# Side-chain swaps in a nanobody against a Planctomycetota carrier domain

The target is a carrier domain-containing protein from Planctomycetota.

Target sequence: MTPSIADAVTTTIRSVLRDTGRDGREITPASVLAADIGLDSLDLAQTIVLLERSLGIDPFRSAPTTGSRPPLRTVSDLIAIYTSALNDSLDHS

Starting nanobody, numbered sequentially along the chain: QVQLQESGGGLVQAGGSLRLSCAASGSSISDYVMGWYRQAPGKLRELVAAISDTGRTLYADSVKGRFTISRDNAKNTVYLQMNSLKAEDTAVYYCNAMLIDGNGVDSYWGQGTQVTVSS

Here is the predicted structure of the unmutated complex.
């Protein structure tokens, strides 16, 4: 069984929280990263780096030349960003 | 749009010290999480150190106590002071600027600077 992107995201956030004694917080797709979980910008940067290691993809490596950034407020937003990046990687492999 | 240029890399003896600089242009880095990452041949890029817009820092376990990240927003520059260098610190070091908010993520990378630690 291949672990889902949702599982990888949740596990990674729990790891970040555990390293700072904040484990045990509720994490659902609807959870707001800052307000509900309490991840600050440094916590999120760490989460992104750890996901890159675990998933082998970096959806944020290239700066956009035009257009909008994908939203990143909730756990589901983070899952969607990595799911889209993984699908693009598989299509080009 | 942020452009990043690393400097200060080079060859240094084990036990020595080196200071990397990352000069930013195009926009102020005041609201960005700034970070140093490194990549050795055949390995994935790894976090070395990061510093938030409020000054909170994070270090990889392998560098804690030896490396110090700092920022000078007035000079639009981030530094990595590397002391007690070891052969395993040999890598290309990259500066990263990451803006994370409710509207998404912007991430910018420098071109890297080589650090080589000889024994």
């Amino acid at each position: 069984m291949t672990p889902s992107i949702a599982d990888a995201v949740t596990t990674t956030i729990r790891s970040v929280l555990r390293d700072t004694g904040r484990d045990g917080r509720e994490i659902t797709p609807a959870s707001v990263l800052a307000a509900d979980i309490g991840l600050d910008s440094l916590d999120l940067a760490q989460t992104i780096v750890l996901l890159e290691r675990s998933l082998g993809i970096d959806p944020f490596r290239s700066a956009p030349t035009t257009g909008s950034r994908p939203p990143l407020r909730t756990v589901s937003d983070l899952i969607a960003i990595y799911t889209s990046a993984l699908n693009d990687s598989l299509d080009h492999s | 749009q942020v452009q990043l240029q690393e400097s200060g890399g080079g060859l240094v003896q084990a036990g020595g010290s080196l200071r990397l600089s990352c000069a930013a242009s195009g926009s102020s880095i005041s609201d960005y999480v700034m970070g140093w990452y490194r990549q050795a041949p055949g390995k994935l890029r790894e976090l070395v150190a990061a510093i938030s817009d409020t000054g909170r820092t994070l270090y990889a376990d392998s560098v804690k106590g030896r490396f110090t990240i700092s920022r000078d927003n007035a000079k639009n520059t981030v530094y990595l002071q590397m002391n007690s260098l070891k052969a395993e610190d040999t890598a290309v070091y990259y500066c990263n600027a990451m803006l994370i908010d409710g509207n998404g993520v912007d991430s910018y990378w420098g071109q890297g600077t080589q650090v080589t630690v000889s024994s």

All structures and binding outcomes here are computed, and none has been tested by experiment.

## 1. Thr57Leu

Thr57Leu, in CDR2, was predicted to strengthen binding and became the running best. Both side chains only grazed the target's Leu42, and the nanobody's Asp106 stopped resting against target Arg69. These contacts do not explain the gain.

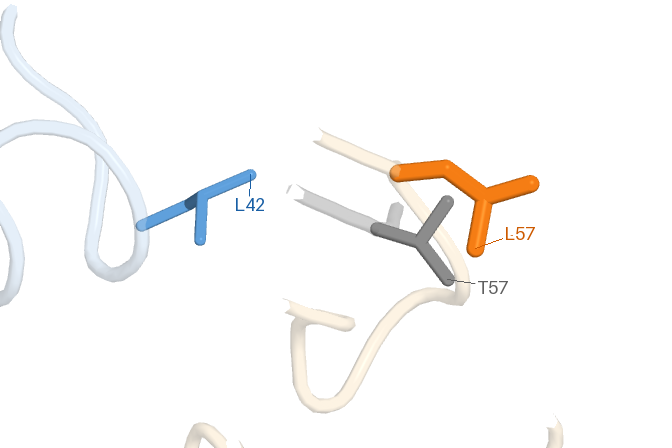
Thr57Leu beside target Leu42, with the old side chain gray, the new one orange and target residues blue. In every panel, a dashed line is a polar contact in that particular model; the discussion ignores those that don't recur across predictions.

## 2. Ile100Arg

With Ile100Arg, in CDR3, computed binding went down. Isoleucine had lain against the target's Ser41, Leu44 and Ala45. Arginine kept Leu44 and hydrogen-bonded to the target backbone at Leu39, but the pose shifted. The nanobody's Val33 lost target Ala45, and its Val105 traded target Ile48 for Leu72. New contacts elsewhere, including a salt bridge from nanobody Arg45 to target Asp58, apparently could not compensate for disturbing this nonpolar patch.

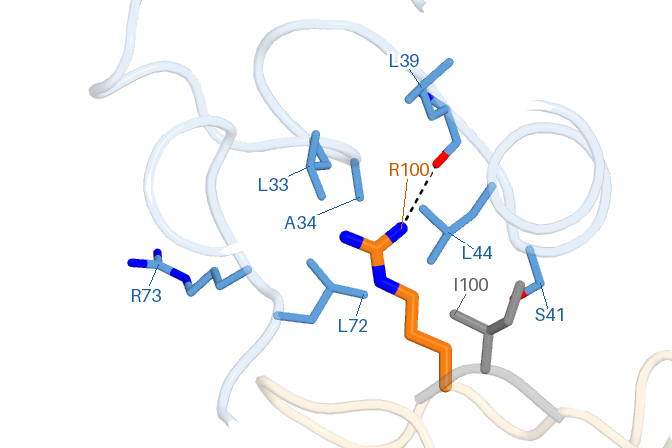
Ile100Arg with target Leu39, Ser41, Leu44 and neighboring residues.

## 3. Asp101Asn

Asp101Asn left predicted affinity about level and was not kept. In the running best, this CDR3 residue merely brushed the target's Leu72, as did asparagine, so its charge seemed to matter little.

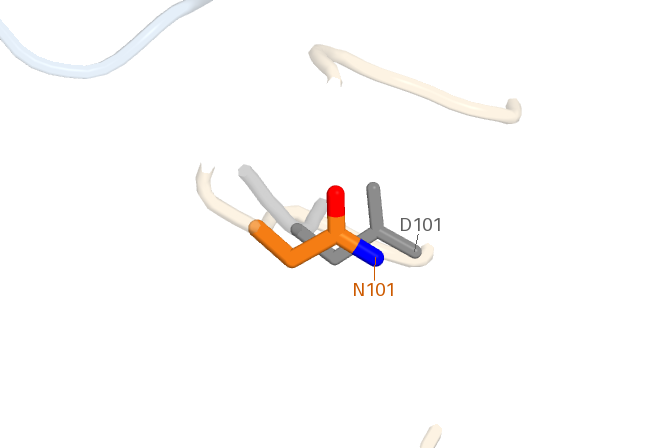
Asp101Asn, with no target residue near enough to draw.

## 4. Leu57Gly

The Leu57Gly mutant scored below the running best. Position 57 stayed at the fringe of the target's Leu42, while the nanobody's Ser52 came into contact with that leucine. Since leucine had also beaten threonine, a larger side chain here may help support CDR2, whereas glycine may loosen it.

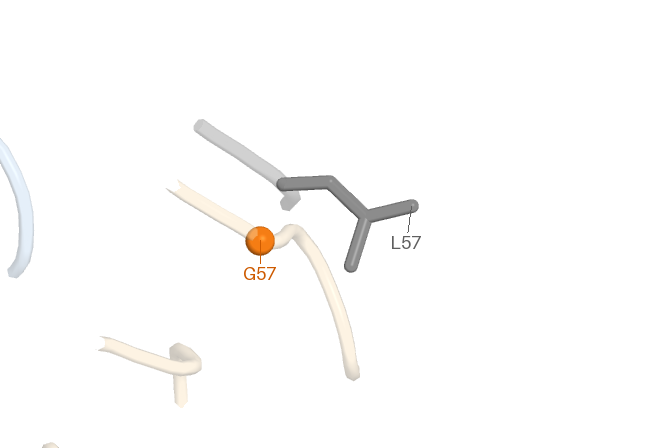
Leu57Gly, with no target residue within drawing range.

## 5. Val33Asn

Predicted affinity fell with Val33Asn, in CDR1. Valine had fitted against the target's Ser41, Leu42 and Ala45. Asparagine hydrogen-bonded to the side chain and backbone of Ser41 and kept Leu42, but gave up Ala45. The new bonds were probably poor compensation for valine's nonpolar fit on this helix.

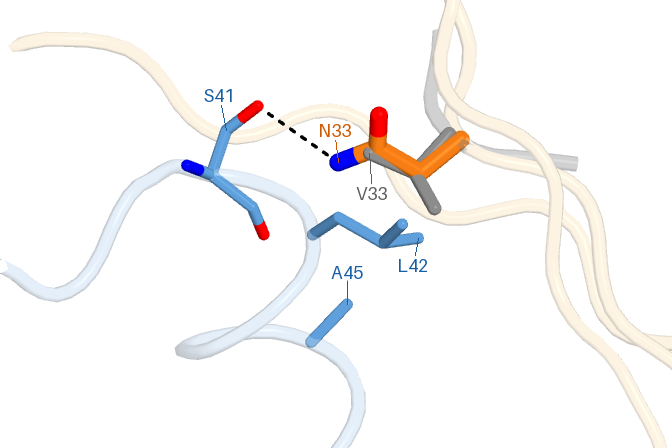
Val33Asn with target Ser41, Leu42 and Ala45.

## 6. Asp31Asn

Asp31Asn made no appreciable difference to computed binding and was set aside. Neither residue at this CDR1 position held a lasting contact with the target, which probably made the charge dispensable.

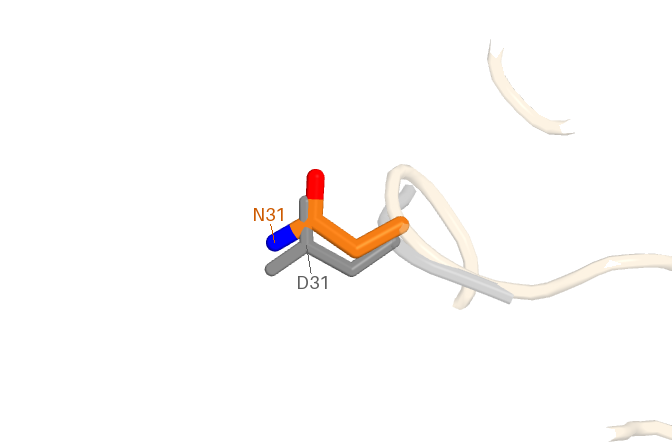
Asp31Asn, with no target residue close enough to show.

## 7. Met98Leu

Met98Leu, in CDR3, underperformed in silico. Methionine had reached the target's Ala45 and Ile48, whereas leucine held only Ala45. The nanobody's Val33 and Ile100 also lost target Ala45, and its Val105 lost target Ile48, although CDR3 gained contacts with target Arg69 and Leu72. Leucine is similarly hydrophobic, so its shape was the likelier problem.

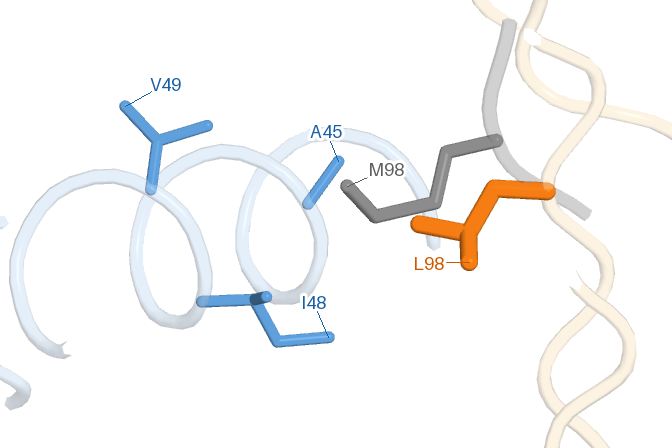
Met98Leu with target Ala45, Ile48 and Val49.

## 8. Gly104Phe

The Gly104Phe mutant scored about even with the running best and was not carried forward. Glycine had skimmed the target's Arg69 and Pro70, and the new ring leaned on Arg69. Nearby in CDR3, Asn103 formed a backbone hydrogen bond with target Leu72, which Val105 also touched. Extra contact with this target loop brought no net benefit.

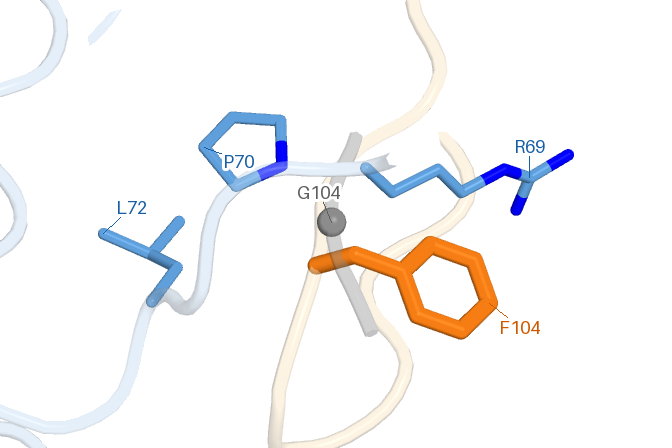
Gly104Phe with target Arg69, Pro70 and Leu72.

## 9. Val33Ile

Val33Ile was predicted to weaken binding. Isoleucine retained valine's partners on the target, Ser41, Leu42 and Ala45, and the nanobody's Ser52 again met target Leu42. The contacts give no clear cause, but with asparagine also faring worse, the site seemed to favor valine's particular size and shape.

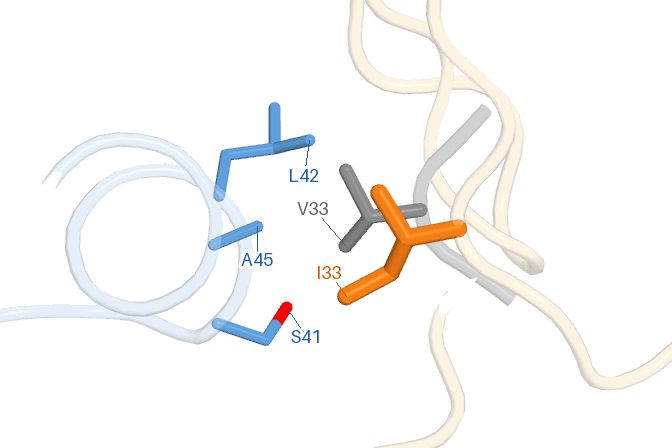
Val33Ile with target Ser41, Leu42 and Ala45.

## 10. Ser107His

Computed binding went up with Ser107His, which joined Leu57 in the running best. In the preceding design, this CDR3 serine had made only glancing contact with the target's Phe60 and Arg61. Histidine lay against target Asp58 and Phe60 and hydrogen-bonded to Asp58. Its flat, polar ring plausibly suited a site where an acid sits near an aromatic side chain.

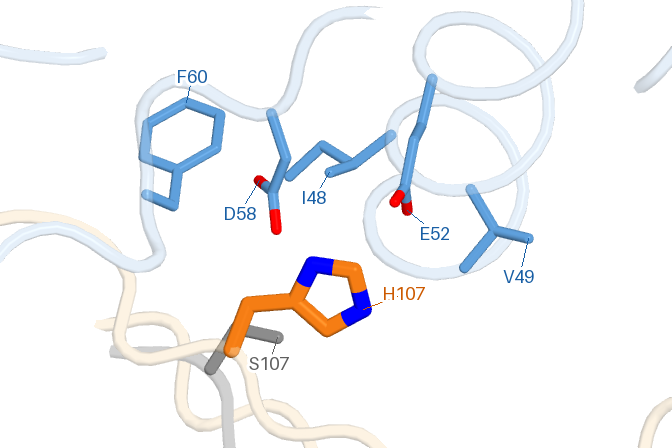
Ser107His with target Asp58, Phe60 and neighboring residues.

## 11. Asn96Met

Asn96Met, at the base of CDR3, lowered predicted affinity. Asparagine had just reached the target's Val49, while methionine found no stable partner on the target. So marginal a contact hardly explains the drop, and the cause may lie within the nanobody.

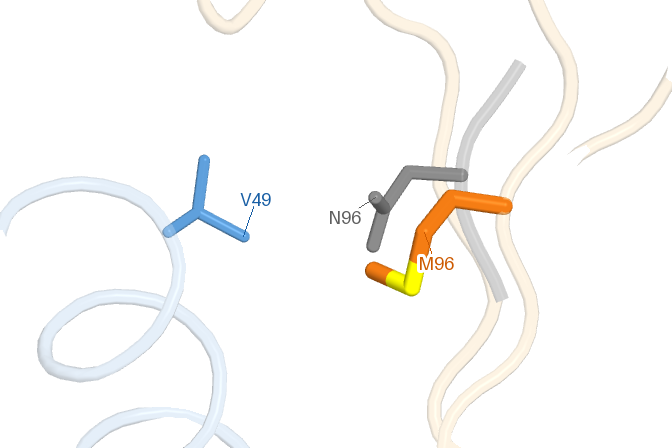
Asn96Met beside target Val49.

## 12. Asn96Asp

Asn96Asp scored below the running best. The faint contact with target Val49 disappeared, as did a backbone hydrogen bond between the nanobody's Arg45 and the target's Arg53. Both a longer nonpolar residue and a similarly sized acid had now done worse, suggesting that the neutral amide helps seat CDR3.

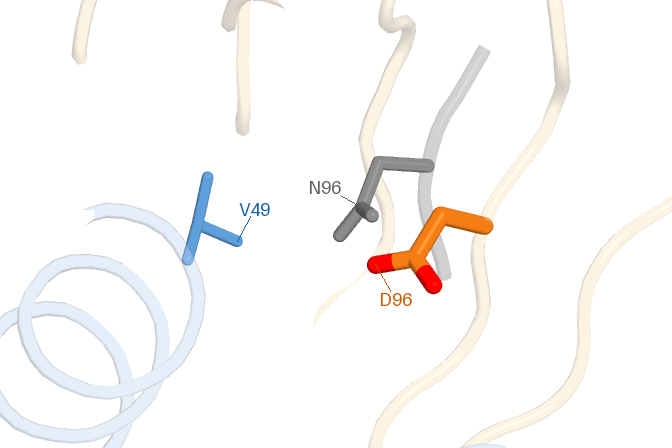
Asn96Asp beside target Val49.

## 13. Met98Ile

Met98Ile outperformed the running best in silico and was carried forward with Leu57 and His107. Isoleucine kept both of methionine's target partners, Ala45 and Ile48. The nanobody's Arg56 gained packing against target Asp40, while its Ile100 lost target Ala45. Unlike leucine in the earlier background, isoleucine preserved the Ile48 contact, and it may have done so with less flexibility than methionine.

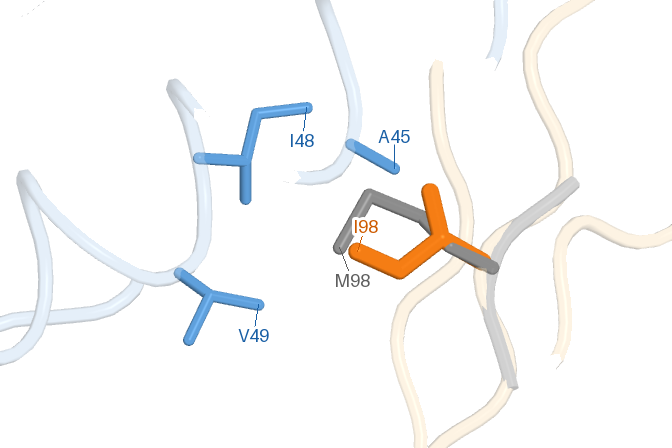
Met98Ile with target Ala45, Ile48 and Val49.

## 14. His107Arg

Predicted affinity fell sharply with His107Arg. Arginine replaced histidine's hydrogen bond to target Asp58 with a salt bridge, and still touched target Phe60 and bonded to its backbone. Elsewhere, however, the nanobody's Tyr37 and Leu47 lost target Gln46, and its Ile98 lost target Ile48. The longer side chain may have reached the acid at the expense of the fit along the helix.

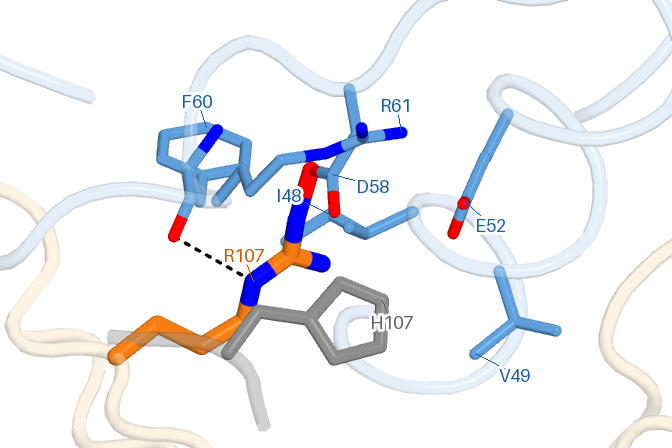
His107Arg with target Asp58, Phe60, Arg61 and neighboring residues.

## 15. Asp106Pro

Asp106Pro was predicted to weaken binding greatly. Aspartate had only light contact with the target's Phe60, Ala63 and Arg69, and proline grazed just Phe60. The nanobody's Val105 lost its backbone hydrogen bond to target Arg69, and its Ile98 lost target Ile48. Proline restricts the backbone and lacks an amide hydrogen, so it probably distorted CDR3.

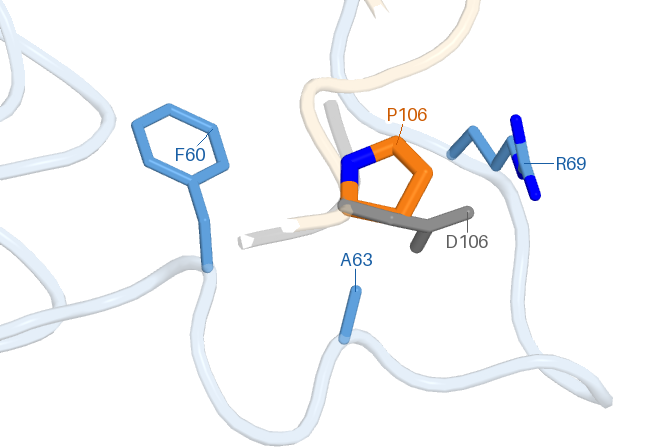
Asp106Pro with target Phe60, Ala63 and Arg69.

## 16. Ala50Asn

With Ala50Asn, in CDR2, computed binding went down. Alanine had sat loosely by the target's Leu42 and Gln46, and asparagine added only a faint touch on target Ala45. The nanobody's Arg56 moved away from target Arg22, easing a like-charge pairing, yet the mutant still fared worse. A larger polar group with no hydrogen bond to the target may have been hard to accommodate.

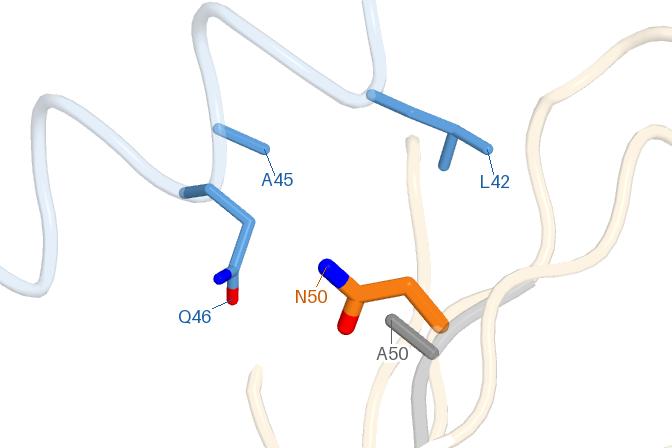
Ala50Asn with target Leu42, Ala45 and Gln46.

## What the target wants from a binder

The best design overall was Thr57Leu/Met98Ile/Ser107His. It scored far above the starting nanobody in computed binding, although its interface was predicted with only moderate confidence.

Final sequence: QVQLQESGGGLVQAGGSLRLSCAASGSSISDYVMGWYRQAPGKLRELVAAISDTGRLLYADSVKGRFTISRDNAKNTVYLQMNSLKAEDTAVYYCNAILIDGNGVDHYWGQGTQVTVSS

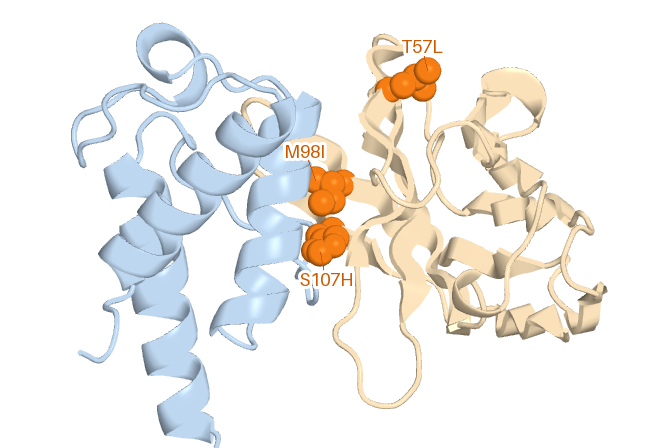
The whole final complex, with the target pale blue, the nanobody pale orange and the side chains that differ from the start as orange spheres.

The predictions favor compact, branched hydrophobic side chains along the target helix from Ser41 to Val49. The nanobody's Val33 covered target Ser41, Leu42 and Ala45, its Ile98 met Ala45 and Ile48, and its Ile100 met Ser41 and Leu44. Its Val105 spanned target Ile48 and Phe60. Shape mattered, since Ile33 and Leu98 both lowered predicted affinity.

Around that core, the predictions favor well-fitted polar groups, notably histidine at nanobody position 107, facing target Asp58 and Phe60. The nanobody's Arg56 formed salt bridges with target Asp40 and Asp43, while its framework Tyr37 and Trp109 touched target Val49 and hydrogen-bonded to Gln46 and Glu52, respectively. Those three residues were never swapped, so their importance is inferred from contacts alone.

At the nanobody's margins, the predictions favor Leu57, Ala50 and Asn96, and were indifferent to the swaps tried at 31, 101 and 104. They argue against glycine at 57, proline at 106, asparagine at 33 and arginine at 100 or 107. Above all, they disfavor gaining a hydrogen bond or salt bridge at the cost of packing against the target's Ala45 and Ile48.